# Mutating a minibinder against RuvX

The target is the Holliday junction resolvase RuvX, or a domain of it, from the Cyanobacteriota/Melainabacteria group. Its site comprises an exposed strand, a neighbouring helix, adjoining loops and the chain's C-terminal end. Nothing here is measured: every structure and outcome is computed.

Target sequence: MILAIDPGKDKTGLAVLDEKAAIIDKLVVFARNLPATIQEYTKKHSITEVVIGQSAAGQILAKKLQAESSNIKLSFVSEKNSSLEARQRYWQENKPRGLWKLIPSSLRIPPVPVDDWAAVILGERHLKG

Starting 94-residue binder: SYDEIRRRVSASAEKVRIGGRNEPEVRARNRSDYPVDVRVRLREAGETEFVTFDFVIPAGGRLFVTFDRRGVAVVEVFFYVLGELIKKKRINLQ

The binder's fifth strand pairs with the target's Leu74 and Phe76. All mutations are in the binder, and each round is compared with the reference, the best design so far.

## Round 1

Q: Glu25, in the second strand, forms a salt bridge with the target's Lys73. Does aspartate in its place favour or disfavour binding?

A: It disfavours predicted binding. The bridge survives, but the binder's Arg62 loses its hydrogen bond to the target's Asn71 backbone. Glutamate's extra reach may matter.

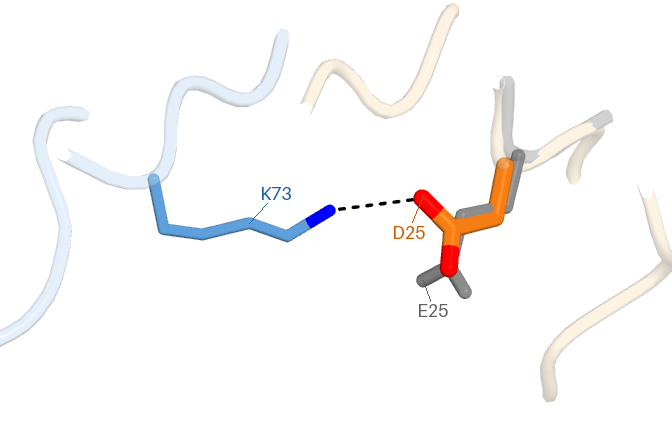
Aspartate in place of Glu25 near Lys73, with the old side chain gray, the new orange and target residues blue. In every panel, a dashed line is a polar contact in that particular model; only those that persist from model to model count as bonds in the text.

## Round 2

Q: Val56, in the fourth strand, grazes the target's Lys63, Gln66 and Ala67. Would leucine in its place be a gain or a loss?

A: Seemingly a wash for predicted binding. Leucine rests against Ala67, while other hydrogen bonds come and go. The reference stands.

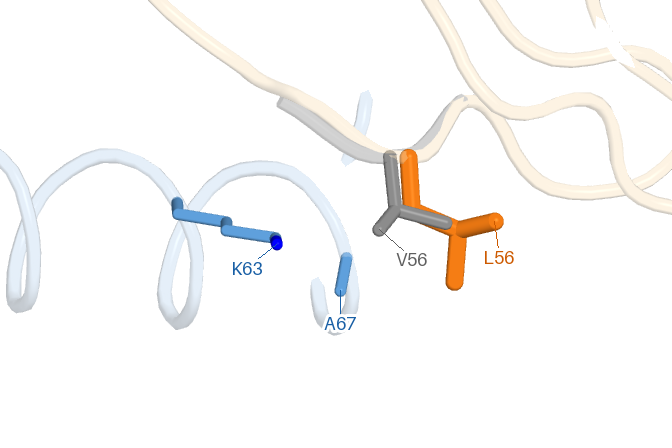
Leucine in place of Val56, with the target's Lys63 and Ala67.

## Round 3

Q: Arg69, in a loop, has no lasting target contact. Methionine in its place: good idea or bad?

A: Good idea; predicted affinity rises, and this becomes the reference. Methionine only brushes the target's Gln54, so contacts explain little. Shedding a positive charge may suit this lysine-rich target.

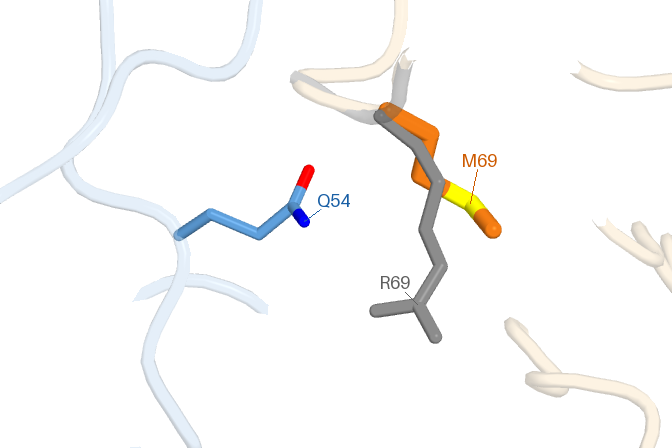
Methionine in place of Arg69, with the target's Gln54.

## Round 4

Q: Phe64, in the fifth strand, lies against the target's Lys73 and pairs backbones with Leu74. How would you categorise asparagine in its place?

A: Strongly affinity-enhancing in the model, so it is kept. Those contacts persist, and the binder's Arg21 and Arg70 gain hydrogen bonds to the backbone of the target's His126 and Gly129, respectively. A small polar side chain probably suits the neighbouring lysine better than a ring.

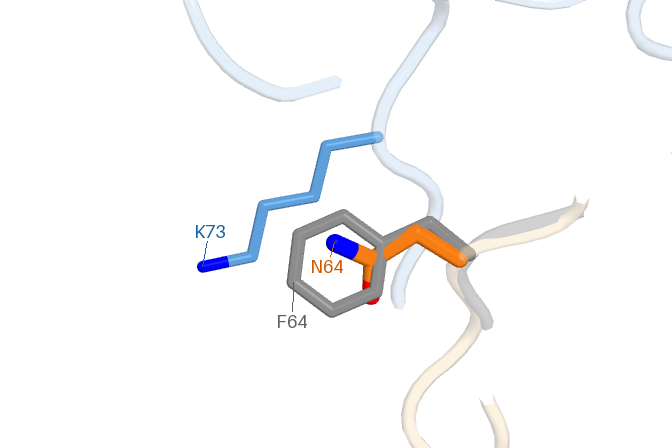
Asparagine in place of Phe64, with the target's Lys73.

## Round 5

Q: Glu25 now only skims the target's Lys73. Does histidine in its place favour or disfavour binding?

A: It disfavours predicted binding. Histidine finds no stable contact, perhaps because it lacks glutamate's attraction to lysine.

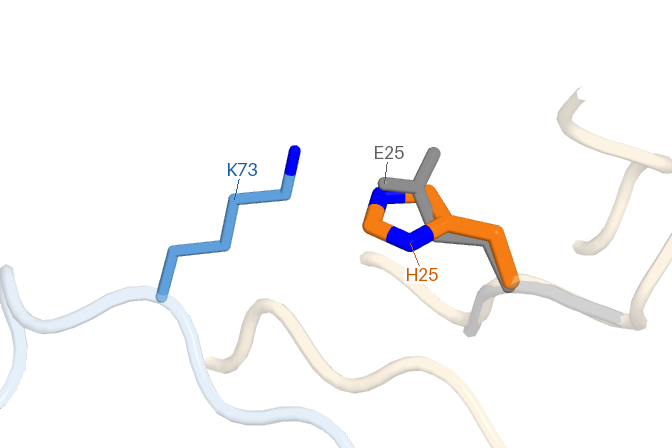
Histidine in place of Glu25, with the target's Lys73.

## Round 6

Q: Phe55, in the fourth strand, presses against the target's Gln66 and Phe76. Would lysine in its place be a gain or a loss?

A: Seemingly a large loss of predicted binding. The variant cannot be reliably placed on the target. Lysine likely replaces useful aromatic packing with a charge that is costly to bury.

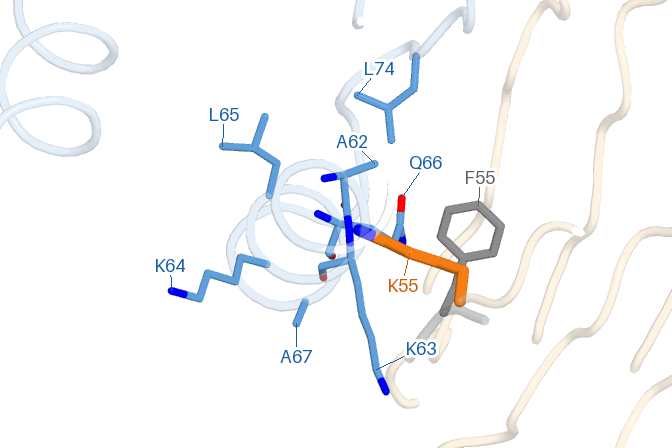
Lysine in place of Phe55, overlaid on the earlier design's pose, with target residues including Lys63, Gln66 and Leu74.

## Round 7

Q: Glu25 and the fourth strand's Asp54 lightly touch the target's Lys73 and Lys63, respectively. Valine in place of Glu25 with methionine in place of Asp54: good idea or bad?

A: Bad idea; predicted binding drops sharply. Valine makes no lasting contact, methionine grazes Lys63, and the binder's Arg21 and Arg70 lose their hydrogen bonds. Removing acids near lysines is a plausible cause, though neither mutation is isolated.

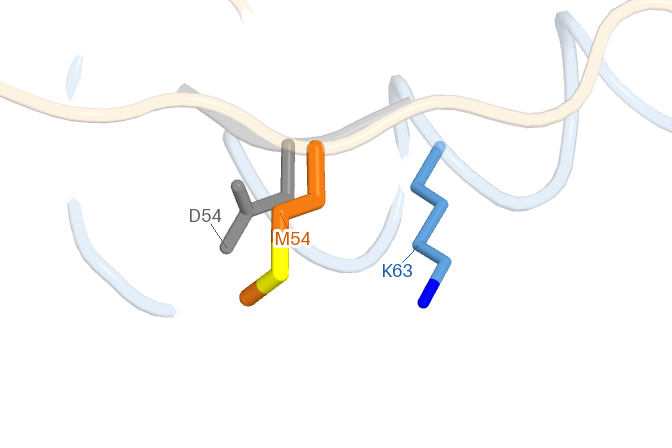
Methionine in place of Asp54, with the target's Lys63.

## Round 8

Q: In the fifth strand, Arg62 hydrogen-bonds through its backbone to the target's Gln66, and Leu63 leans on that same residue. How would you categorise glutamate in place of Arg62 with tyrosine in place of Leu63?

A: Strongly affinity-reducing in the model, with no trustworthy bound arrangement. Tyrosine may crowd the target's helix, but either mutation could be responsible.

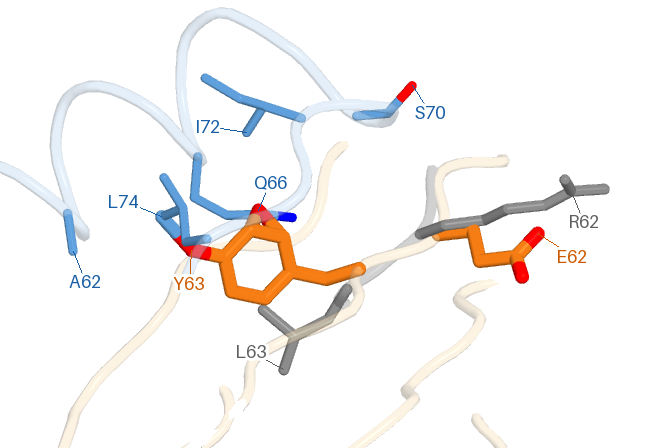
Glutamate in place of Arg62 and tyrosine in place of Leu63, with target residues including Gln66, Ser70 and Leu74.

## Round 9

Q: Ile18, in the first strand, rests on the target's His126. Does valine in its place favour or disfavour binding?

A: It disfavours predicted binding. Valine still meets His126, but the binder's Arg21 loses its hydrogen bond there, while Gly19 pairs with the target's Gly129. These shifts give no clear explanation.

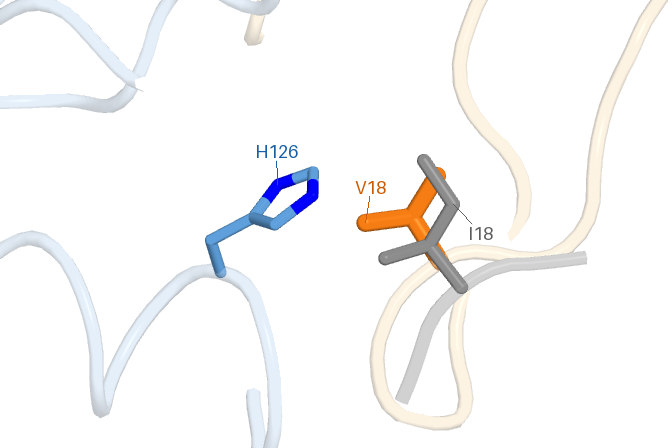
Valine in place of Ile18, with the target's His126.

## Round 10

Q: Phe53, in the fourth strand, covers the target's Gln54, Gln59 and Phe76. Would isoleucine in its place be a gain or a loss?

A: Seemingly a large loss of predicted binding. Isoleucine keeps Gln59 and Phe76 but misses Gln54. Spanning this patch probably takes a broad, flat ring.

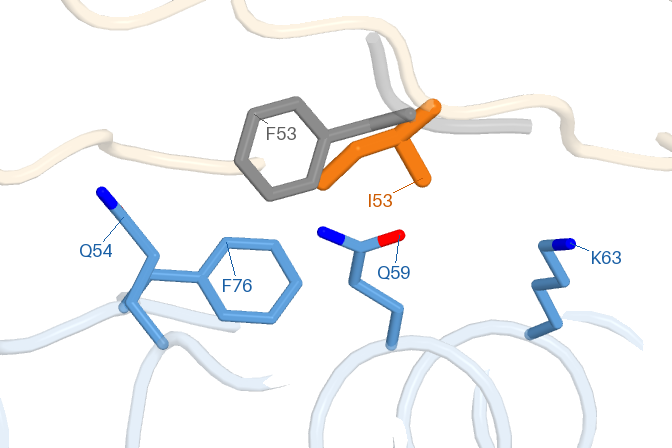
Isoleucine in place of Phe53, with the target's Gln54, Gln59, Lys63 and Phe76.

## Round 11

Q: In the fourth strand, Val51 has no regular target contact and Thr52 brushes the target's Gln59. Glutamine in place of Val51 with glutamate in place of Thr52: good idea or bad?

A: Good idea; predicted affinity rises, and both enter the reference. Gln51 hydrogen-bonds to the target's Gln54, while Glu52 still only brushes Gln59. The new bond may help, but the mutations are not tested separately.

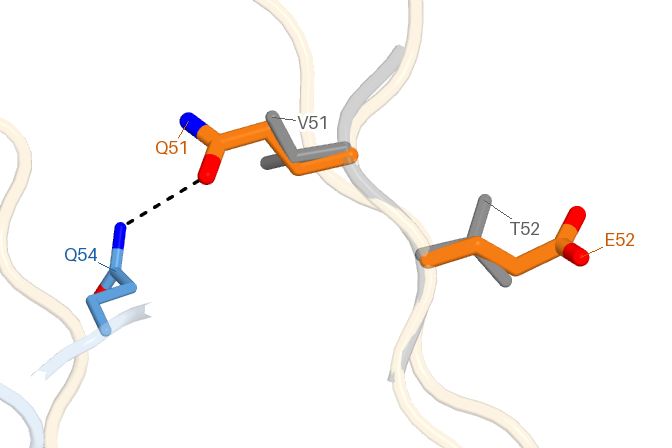
Glutamine in place of Val51 and glutamate in place of Thr52, with the target's Gln54.

## Round 12

Q: Phe53 still spans the target's Gln54, Gln59 and Phe76. How would you categorise tyrosine in its place?

A: Affinity-neutral in the model, so phenylalanine stays. Tyrosine keeps the packing and adds a hydrogen bond to Gln54, which suggests that the ring is what counts.

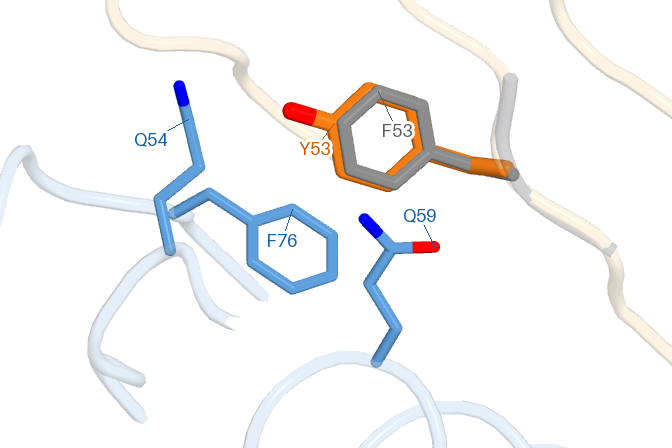
Tyrosine in place of Phe53, with the target's Gln54, Gln59 and Phe76.

## Round 13

Q: Ile18 still touches the target's His126. In the present reference, does valine in its place favour or disfavour binding?

A: It does neither, by prediction, and isoleucine stays. Valine again keeps its contact while the binder's Arg21 loses its bond to His126. The cost seen in round 9 may therefore depend on the surrounding sequence.

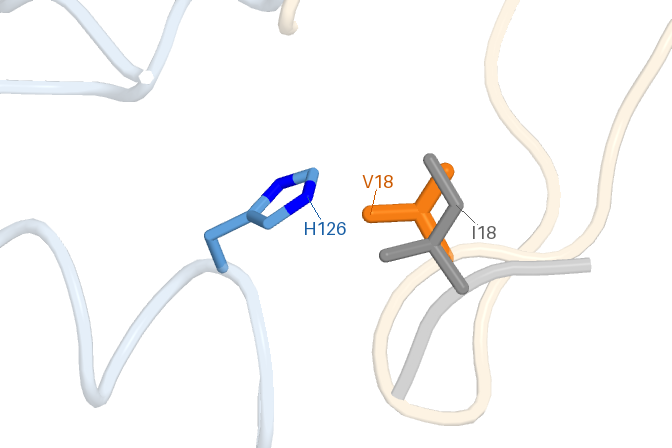
Valine in place of Ile18, with the target's His126.

## Round 14

Q: Ile57, in the fourth strand, has only a glancing contact with the target's Gln66. Would histidine in its place be a gain or a loss?

A: Seemingly a large loss of predicted binding. Histidine makes no stable contact, and the binder's Arg21, Gln51 and Arg70 lose hydrogen bonds to the target. Such scattered effects suggest that isoleucine supports the binder's own fold.

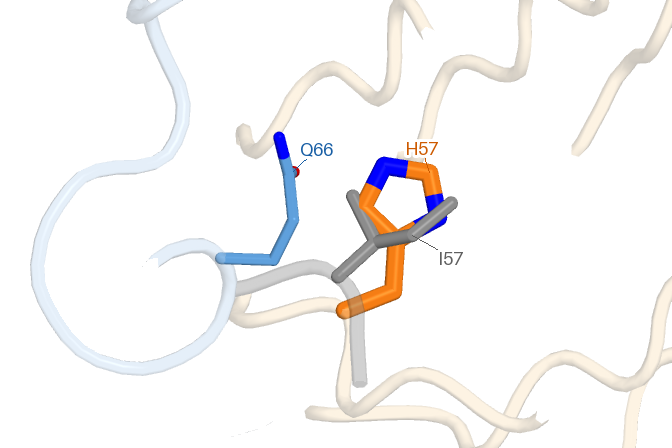
Histidine in place of Ile57, with the target's Gln66.

## Round 15

Q: Phe53 covers the target's Gln54, Gln59 and Phe76, while Asn64 pairs with Leu74 and now hydrogen-bonds to Lys73 as well as touching it. Isoleucine in place of Phe53 with valine in place of Asn64: good idea or bad?

A: Bad idea; predicted binding drops. Isoleucine again misses Gln54, and valine keeps the pairing and packing but loses the bond to Lys73. Round 10 implicates isoleucine, leaving valine's effect unknown.

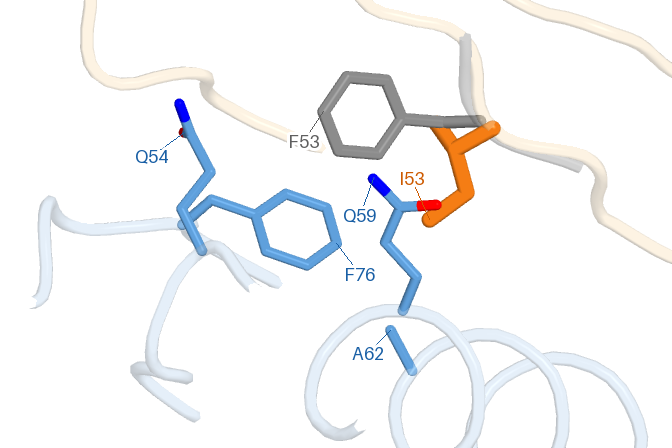
Isoleucine in place of Phe53, with the target's Gln54, Gln59, Ala62 and Phe76.

## Round 16

Q: Glu52 just reaches the target's Gln59. How would you categorise glutamine in its place?

A: Affinity-neutral in the model, and the reference stands. Glutamine makes the same faint contact, so the charge here appears dispensable.

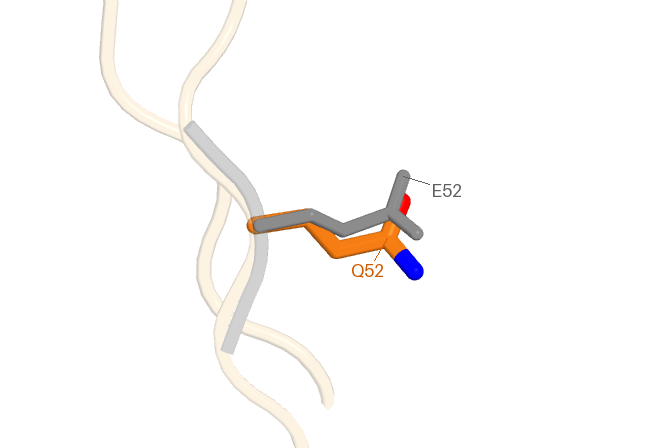
Glutamine in place of Glu52, with no target residue near enough to draw.

## Round 17

Q: Val65, in the fifth strand, nestles against the target's Leu74 and Phe76. Does tryptophan in its place favour or disfavour binding?

A: It strongly disfavours predicted binding. Tryptophan leaves those residues to touch and hydrogen-bond with the target's Gln66, which the binder's Phe55 no longer meets. Glu25 also loses a salt bridge to the target's Lys73. The ring is probably too large for valine's niche.

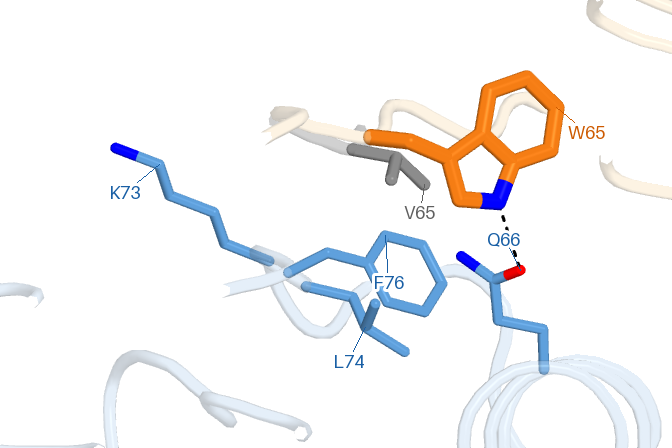
Tryptophan in place of Val65, with the target's Gln66, Lys73, Leu74 and Phe76.

## Round 18

Q: Val65 sits against the target's Leu74 and Phe76. Would proline in its place be a gain or a loss?

A: Seemingly a loss of predicted binding. Proline only grazes the target's strand, and the binder's Asn64 stops pairing with Leu74. With its constrained backbone and missing amide hydrogen, proline likely distorts the binder's strand.

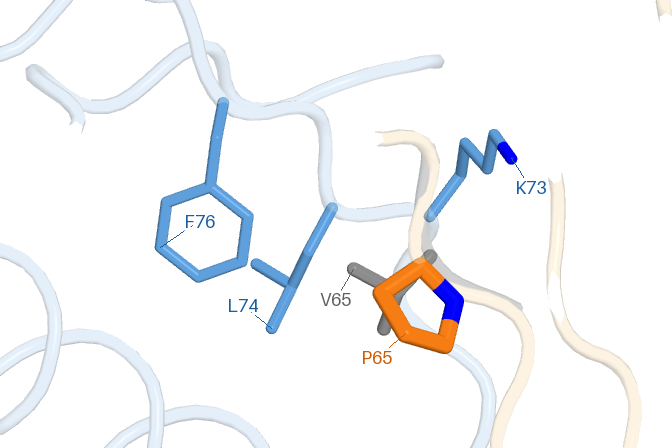
Proline in place of Val65, with the target's Lys73, Leu74 and Phe76.

## What the predictions favour

The best design comes from round 11, with a confidently modelled interface and far better predicted binding than the start. It carries glutamine in place of Val51, glutamate in place of Thr52, asparagine in place of Phe64 and methionine in place of Arg69.

Final sequence: SYDEIRRRVSASAEKVRIGGRNEPEVRARNRSDYPVDVRVRLREAGETEFQEFDFVIPAGGRLNVTFDMRGVAVVEVFFYVLGELIKKKRINLQ

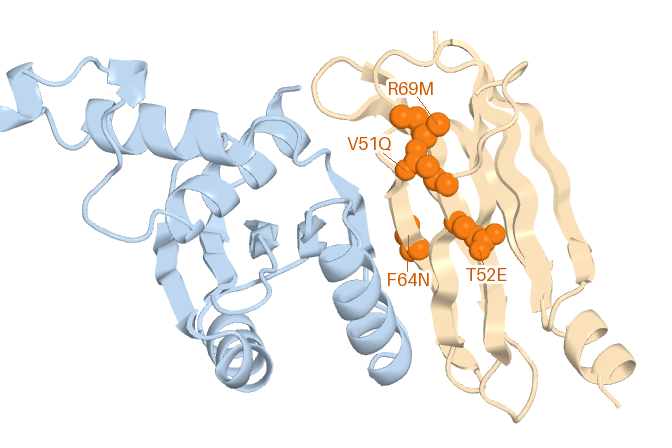
The final complex, with the target pale blue, the binder pale orange and side chains that differ from the start as orange spheres.

The predictions favour a regular binder strand, with Asn64 and Thr66 pairing along the target's Leu74 and Phe76. Beside it, they favour an aromatic ring at binder position 53, phenylalanine at 55 and compact, hydrophobic valine at 65, all against the target's Phe76. Isoleucine at 57 appears to support this arrangement.

Around that centre, the favoured binder residues are mostly polar: Glu25 and Asn64 facing the target's Lys73, Gln51 reaching Gln54, and Arg21 and Arg70 holding the C-terminal backbone. Methionine is preferred to arginine at 69, while 52 and 56 tolerate conservative changes.

The predictions argue against losing the ring at 53, lysine at 55, histidine at 57, and tryptophan or proline at 65. They also discourage shortening or neutralising Glu25, and combining glutamate at 62 with tyrosine at 63.